An arginine on a strand of the target, with a leucine and a methionine among the other residues of the site, offers a binder both a positive charge and a long side chain to lie against. The target is a putative DUF2886 family protein from Octadecabacter antarcticus, possibly just one domain of it. All structures and binding outcomes here come from computation, not from experiment.

The target sequence: MLISVISRDVTAYIYPGAVNGAKVTWLSADGLSMTFDRGFLVGTRGFGFDMMGADISGALAGLSGTSSHSRSYDFLNGLSQIERLRFQCQTTQARRETIEIVQRSYTTTVFEERCTGESESYTNTYWQDSSGLIRQSRQWVSPGLGFIGYQLL

The starting binder, an 89-residue helical minibinder: QFRMSLAQLLRNYLFLKIEHGDDPNAEKVIEYLKPRIKERIKEATPEEVKEALKDAKEVMKQYLERYKDDPDENMEKVRKYIKELLEAV

Predicted structure:
Amino acid sequence: MLISVISRDVTAYIYPGAVNGAKVTWLSADGLSMTFDRGFLVGTRGFGFDMMGADISGALAGLSGTSSHSRSYDFLNGLSQIERLRFQCQTTQARRETIEIVQRSYTTTVFEERCTGESESYTNTYWQDSSGLIRQSRQWVSPGLGFIGYQLL
Amino acid sequence: QFRMSLAQLLRNYLFLKIEHGDDPNAEKVIEYLKPRIKERIKEATPEEVKEALKDAKEVMKQYLERYKDDPDENMEKVRKYIKELLEAV
């Protein structure tokens, strides 16, 4: 996987470090981590205001045609307390797009997930291939970190 | 440059052990973190170590109560892993 922390203009090639059911945790050598569940970010460690967990049931339904759903995240705040943030979201099929990843072309459907919460608003973008796999995404992580982008290689 | 605090290192180590302890893909990272945590404990005062351990245990307790069916059993594993980590310092 090629991952970019967009707010910090940092790009890295990362390997899967752990697998736990449907979740894949990607690890850096120094112990920073990101956990994805079927391509959706559900956890981070070592970044500060870490995402302890997330409910992705609505996001999954959005890729299956449900137009509106909710999201919730549990974040570890600056006082070492787990704080829940909630969002109301709408997913639309924005376009079809052919993308190239390492000299291979993928015909994708592009979904945009627009979410609004009490203090934050964001739009996530997913490039899904014909098999249903998310080949590329841009996802909100946290208030402090902003967005990540990834490509499956 | 940015450096993780002792409390952050302890939380990350404990999380890896609880969620991924027997996963060979995670084992390399776990073994990389151990000596770095032990080095940081030697550099810190006893009070700094005590506060970092208190913080890490409190964060793990909140997480386990929310995400695990047996939070007390998992918290005993946390205490065991802390003891094992400290035995070589």

That arginine is target R45. Each design below mutates the binder and is compared with the working design, the best one so far.

What verdict would you give E19D/R66K, where binder E19 grazes target N20, and binder R66 lies against target D74 and I82, forming a salt bridge with D74?

Favourable; predicted binding goes up, and this becomes the working design. D19 comes just within reach of target R45, a plausible partner for an acid. K66 keeps the salt bridge and, like the arginine, sits near the positive target R84. Either mutation could be responsible.

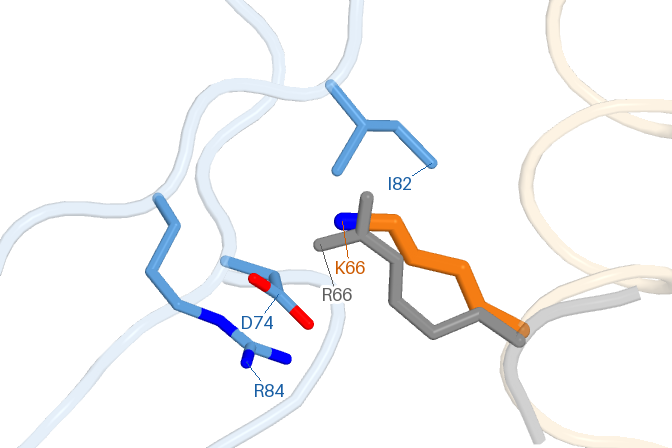
R66K beside target D74, I82 and R84, with the old side chain gray, the new one orange and target residues blue. Only one of the repeated predictions is pictured each time, with dashes for its possible hydrogen bonds; the description keeps to bonds found in a majority of the models.

What follows from R3H/L16Y/D72E, given that binder L16 brushes target L27 and the other two make no lasting contact?

Probably much weaker engagement. Y16 rests on target T25 and hydrogen-bonds to target S33, but binder N12 and L33 lose their contacts with target G31. The larger ring may be displacing its neighbours.

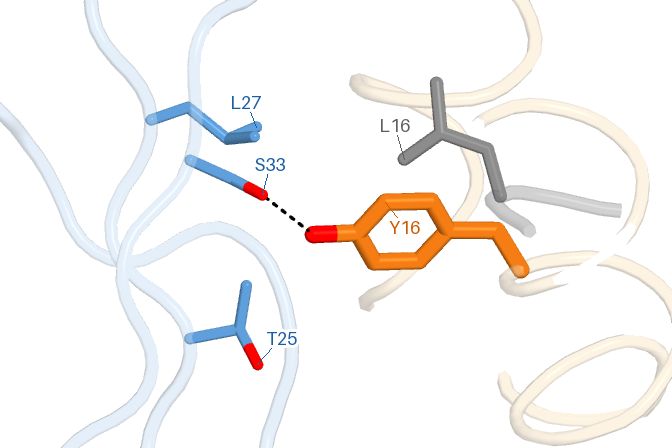
L16Y with target T25, L27 and S33.

Does the binder do better with just L16Y/D72E, again replacing the leucine by target L27 and an aspartate without a partner?

No, it is predicted to bind far worse. Y16 again bonds to target S33, and the same G31 contacts disappear. The loss therefore does not require R3H.

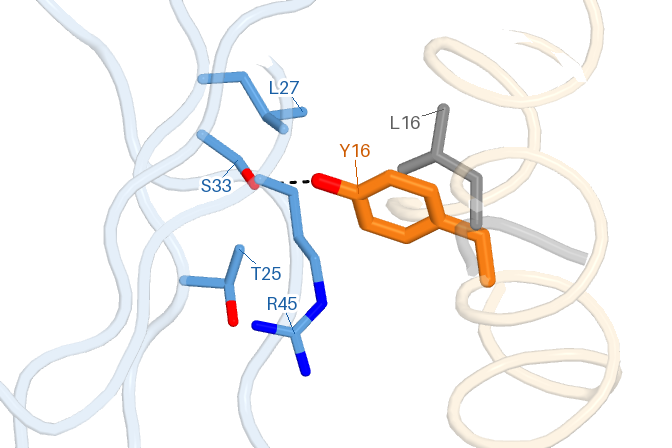
L16Y with target T25, L27, S33 and R45.

Does L16Y/K68Y/R79K enhance binding, when only L16 of the three touches the target, lightly at L27?

No, it sharply reduces predicted binding. Y16 lies against target L27 and S33, and binder D19 gains a salt bridge to target R45, yet binder N12 again loses its bond to target G31. Suspicion falls on the shared tyrosine.

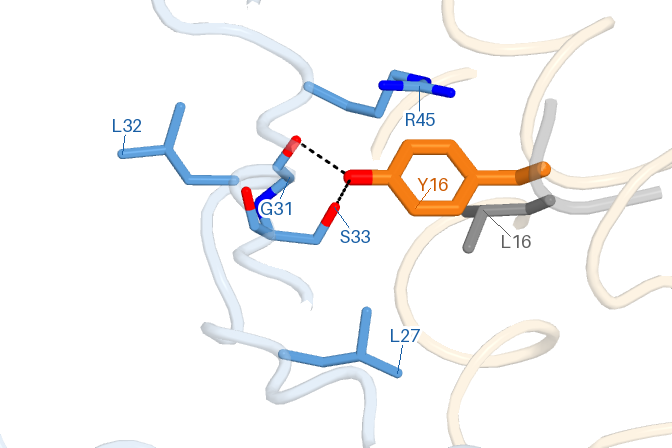
L16Y with target L27, G31, L32, S33 and R45.

Does L16Y/R36E weaken or strengthen the grip, with binder L16 skimming target L27 and R36 holding no steady partner?

It greatly weakens the modelled grip. Y16 contacts target L27 and S33, and this time the N12 bond is not lost, so that bond cannot be the whole explanation. The tyrosine may simply fit poorly against these strands.

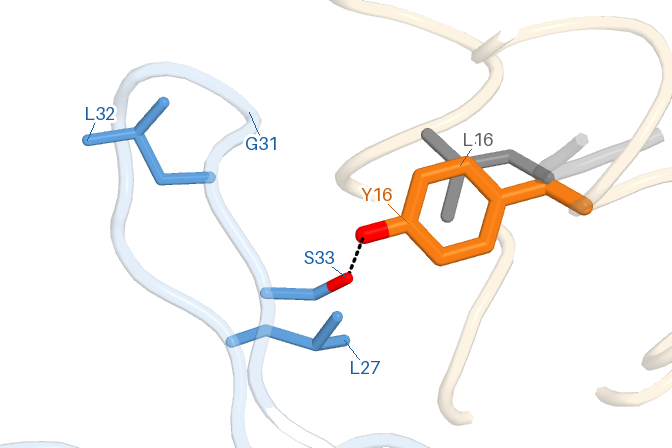
L16Y with target L27, G31, L32 and S33.

What's the verdict on F15M/H20F/D69E, where binder F15 covers target R45 and M52, H20 meets target A18 and T25, and D69 is uninvolved?

Unfavourable, with far weaker predicted binding. The binder finds no reliable placement, so new contacts cannot be read. Losing the flat ring over the arginine, or the histidine's polar nitrogens, could each be costly.

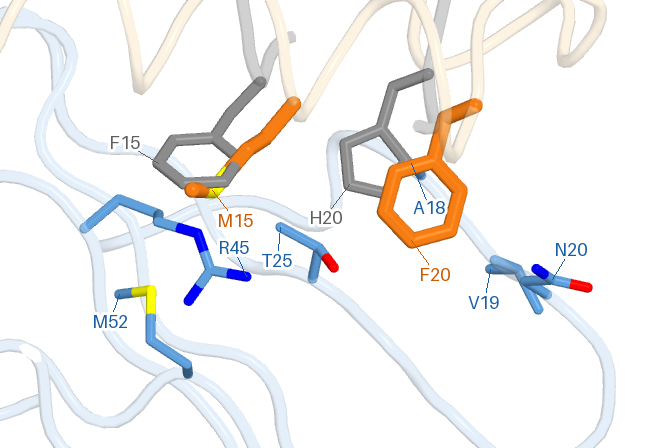
H20F and F15M with target A18, V19, N20, T25, R45 and M52.

How would you judge V59A/Y63I, given that binder V59 sits against target L76 and S80, while Y63 lightly touches target R45, M52 and I82?

Unfavourable; predicted binding falls steeply, and no convincing complex forms. Both side chains shrink, which may leave the third helix too little surface against these partly hydrophobic residues.

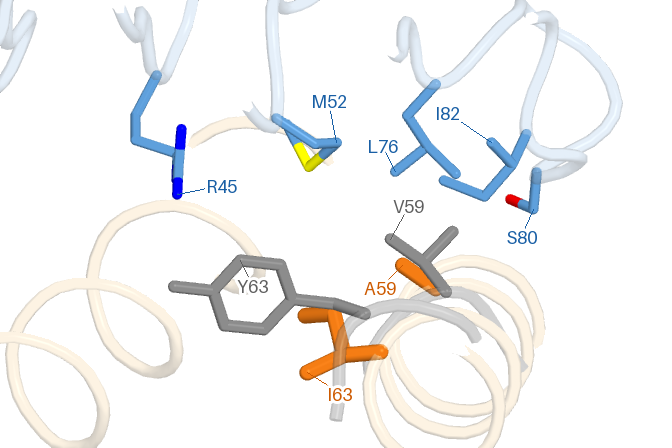
V59A and Y63I with target R45, M52, L76, S80 and I82.

What would you expect of F2W/M4Y/Y63I? Binder F2 nestles among target V5, R8, L32, F47 and L145, M4 touches target L32 and G46, and Y63 grazes target R45, M52 and I82.

Probably much weaker engagement, with the binder's position left uncertain. Larger rings may crowd the patch around target L32, but Y63I also appears in the previous design and could account for the loss.

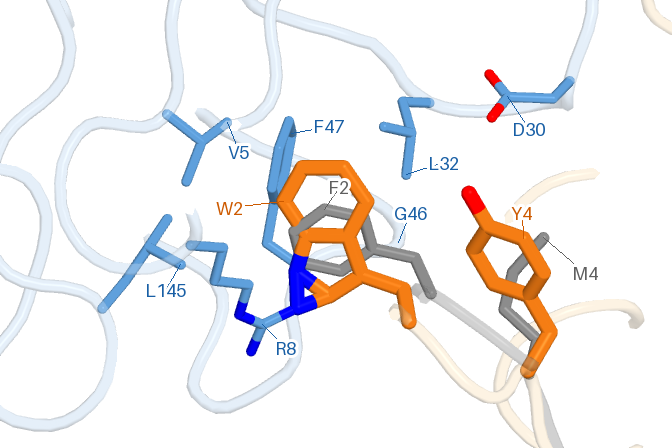
F2W and M4Y with target V5, R8, D30, L32, G46, F47 and L145.

Is binding better with F2I/L16K, which replaces the phenylalanine in that mostly hydrophobic patch and the leucine beside target L27?

No, it is predicted to be worse. I2 makes no lasting contact, while K16 lies on target L27 and hydrogen-bonds to target S33 and the G31 backbone. Those bonds apparently do not repay the vacated patch, although the lysine may carry its own cost.

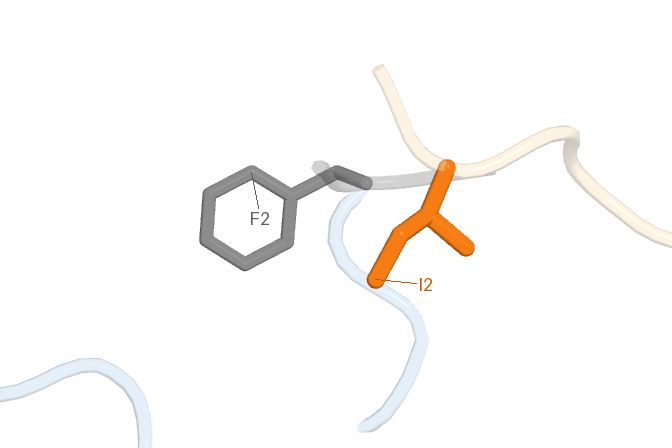
F2I, with the old binder laid onto the new pose and no target residue near enough to draw.

Does L33P/D55H enhance binding, where binder L33 rests on target G31 and D55 hydrogen-bonds to target S80?

No, it greatly reduces predicted binding, leaving no dependable arrangement. Proline may distort the second helix, and histidine may fail to reproduce the aspartate's bond.

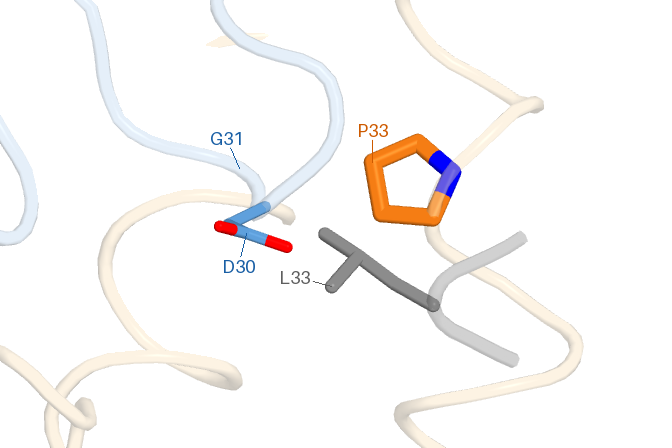
L33P with target D30 and G31.

Could you advise whether A7I/K38V/K68Y, at three positions without steady target contacts, loosens or tightens the grip?

It tightens the predicted grip, and all three mutations join the working design. The new side chains make no steady contact either. Elsewhere, binder R11 gains a hydrogen bond to target S80, Y63 gains one to target R45, and L33 shifts from target G31 to D30. Any benefit is presumably indirect.

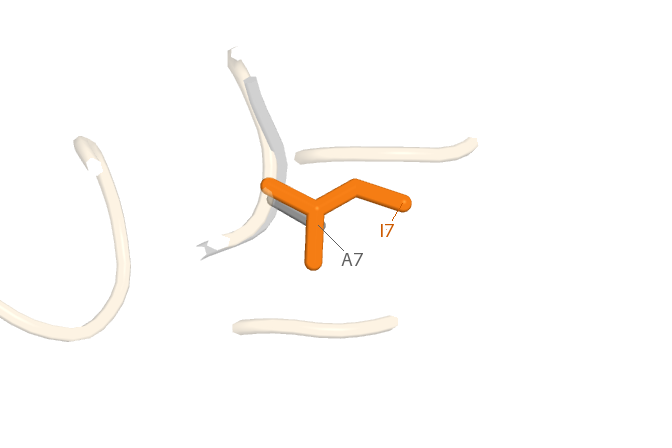
A7I, with no target residue close enough to be drawn.

And the verdict on L16Y/P35G, now that binder L16 lies against target L27, while P35 has no partner?

Unfavourable, with much weaker predicted binding. Y16 hydrogen-bonds to the backbone of target G31 and L32, but binder M4 loses contact with both. The tyrosine may be intruding, and glycine could also loosen the second helix.

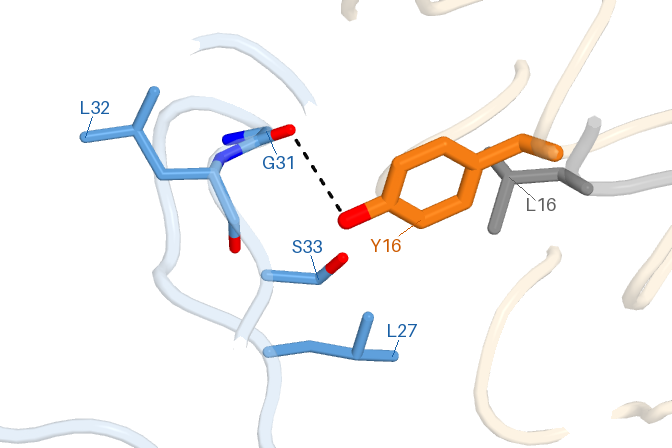
L16Y with target L27, G31, L32 and S33.

How would you rate V59I/Q62H/K66R? Binder V59 touches target L76 and S80, Q62 bonds to the backbone of target S80 and I82, and K66 pairs with target D74.

Unfavourable; predicted binding drops heavily, with no trustworthy placement. The starting binder docks with arginine at 66, so added bulk at 59 or the missing glutamine amide seems the likelier cause.

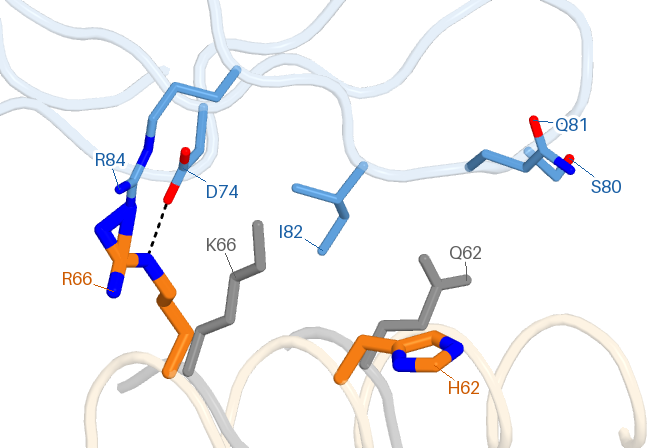
K66R and Q62H with target D74, S80, Q81, I82 and R84.

What is the consequence of D23N/L33N, where binder D23 touches target A18 and L33 touches target D30?

Probably stronger engagement, and both mutations enter the working design. N23 stays on target A18, while N33 keeps the D30 contact and adds a hydrogen bond to the target A29 backbone. An amide plausibly suits this polar loop better than leucine, though the two mutations share the credit.

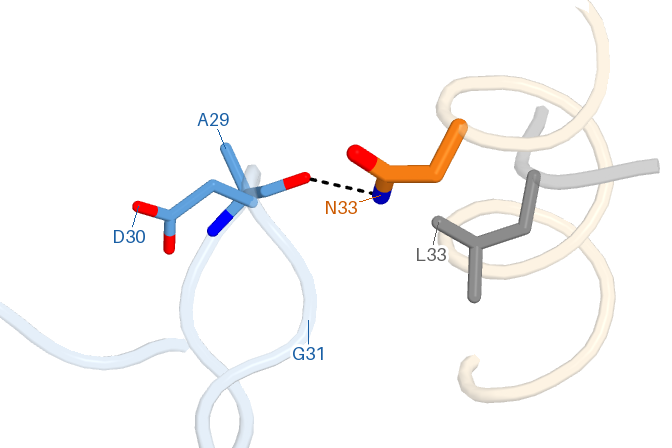
L33N with target A29, D30 and G31.

Does the binder hold on better with Q1K/V29F, given that binder Q1 grazes target R8 and V10, and V29 sits on target L27?

No, it is expected to bind worse. K1 only skims target V10, and F29 spreads across target Y15, L27 and S28. The broader contact does not explain the decline; the ring may be too bulky, or the lysine repelled by target R8.

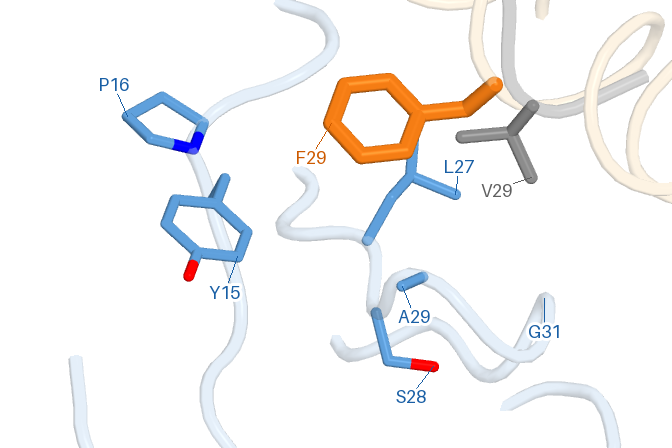
V29F with target Y15, P16, L27, S28, A29 and G31.

Does L16Y/N23D enhance binding, with binder L16 lightly touching target L27 and G31, and N23 on target A18?

No, it reduces predicted binding. Y16 lies on target L27 and D23 bonds to the target V19 backbone, but binder N25 loses its bond to target G17 and N33 leaves target D30. L16Y is never tested alone, yet every design carrying it falls behind.

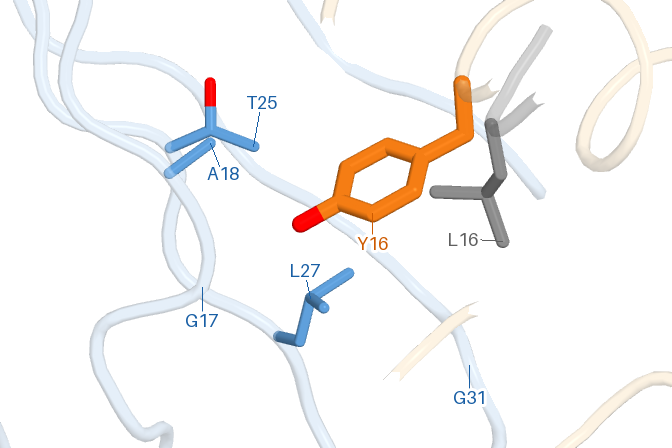
L16Y with target G17, A18, T25, L27 and G31.

The best design overall carries A7I/E19D/D23N/L33N/K38V/R66K/K68Y. It is predicted to bind far better than the start, through a confidently modelled interface.

Its sequence: QFRMSLIQLLRNYLFLKIDHGDNPNAEKVIEYNKPRIVERIKEATPEEVKEALKDAKEVMKQYLEKYYDDPDENMEKVRKYIKELLEAV

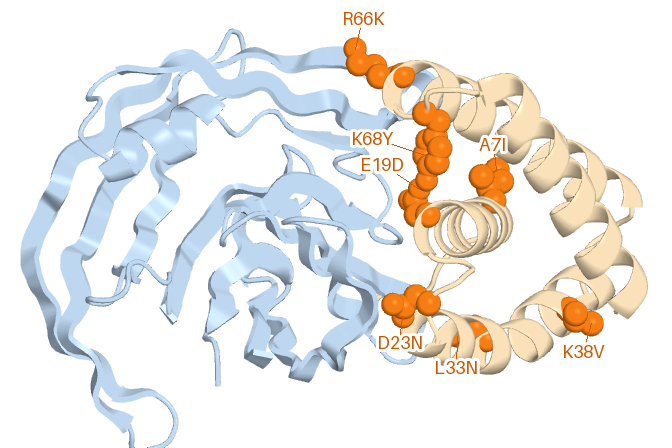
The final complex, target pale blue and binder pale orange, with side chains that differ from the start as orange spheres.

What does this target want from a binder?

The predictions favor surrounding target R45 with an aromatic ring at binder 15, an acid at 19 and a tyrosine hydroxyl at 63. They favor keeping binder F2 and M4 in the hydrophobic patch around target L32, and modest aliphatic side chains at binder 16 and 29 by target L27 and at 59 by target L76.

The remaining contacts are largely polar. Binder N12, N25, N33 and Q62 offer amides to the target backbone, H20 bonds to target N20, R11 and D55 bond to target S80, and K66 and Y67 engage target D74.

Since mutations always come in groups, individual preferences remain inferences. The clearest thing to avoid is tyrosine at binder 16, despite its added contacts. The predictions also caution against resizing binder 2, 29 or 59, removing the ring at 15 or 63, and putting proline at 33.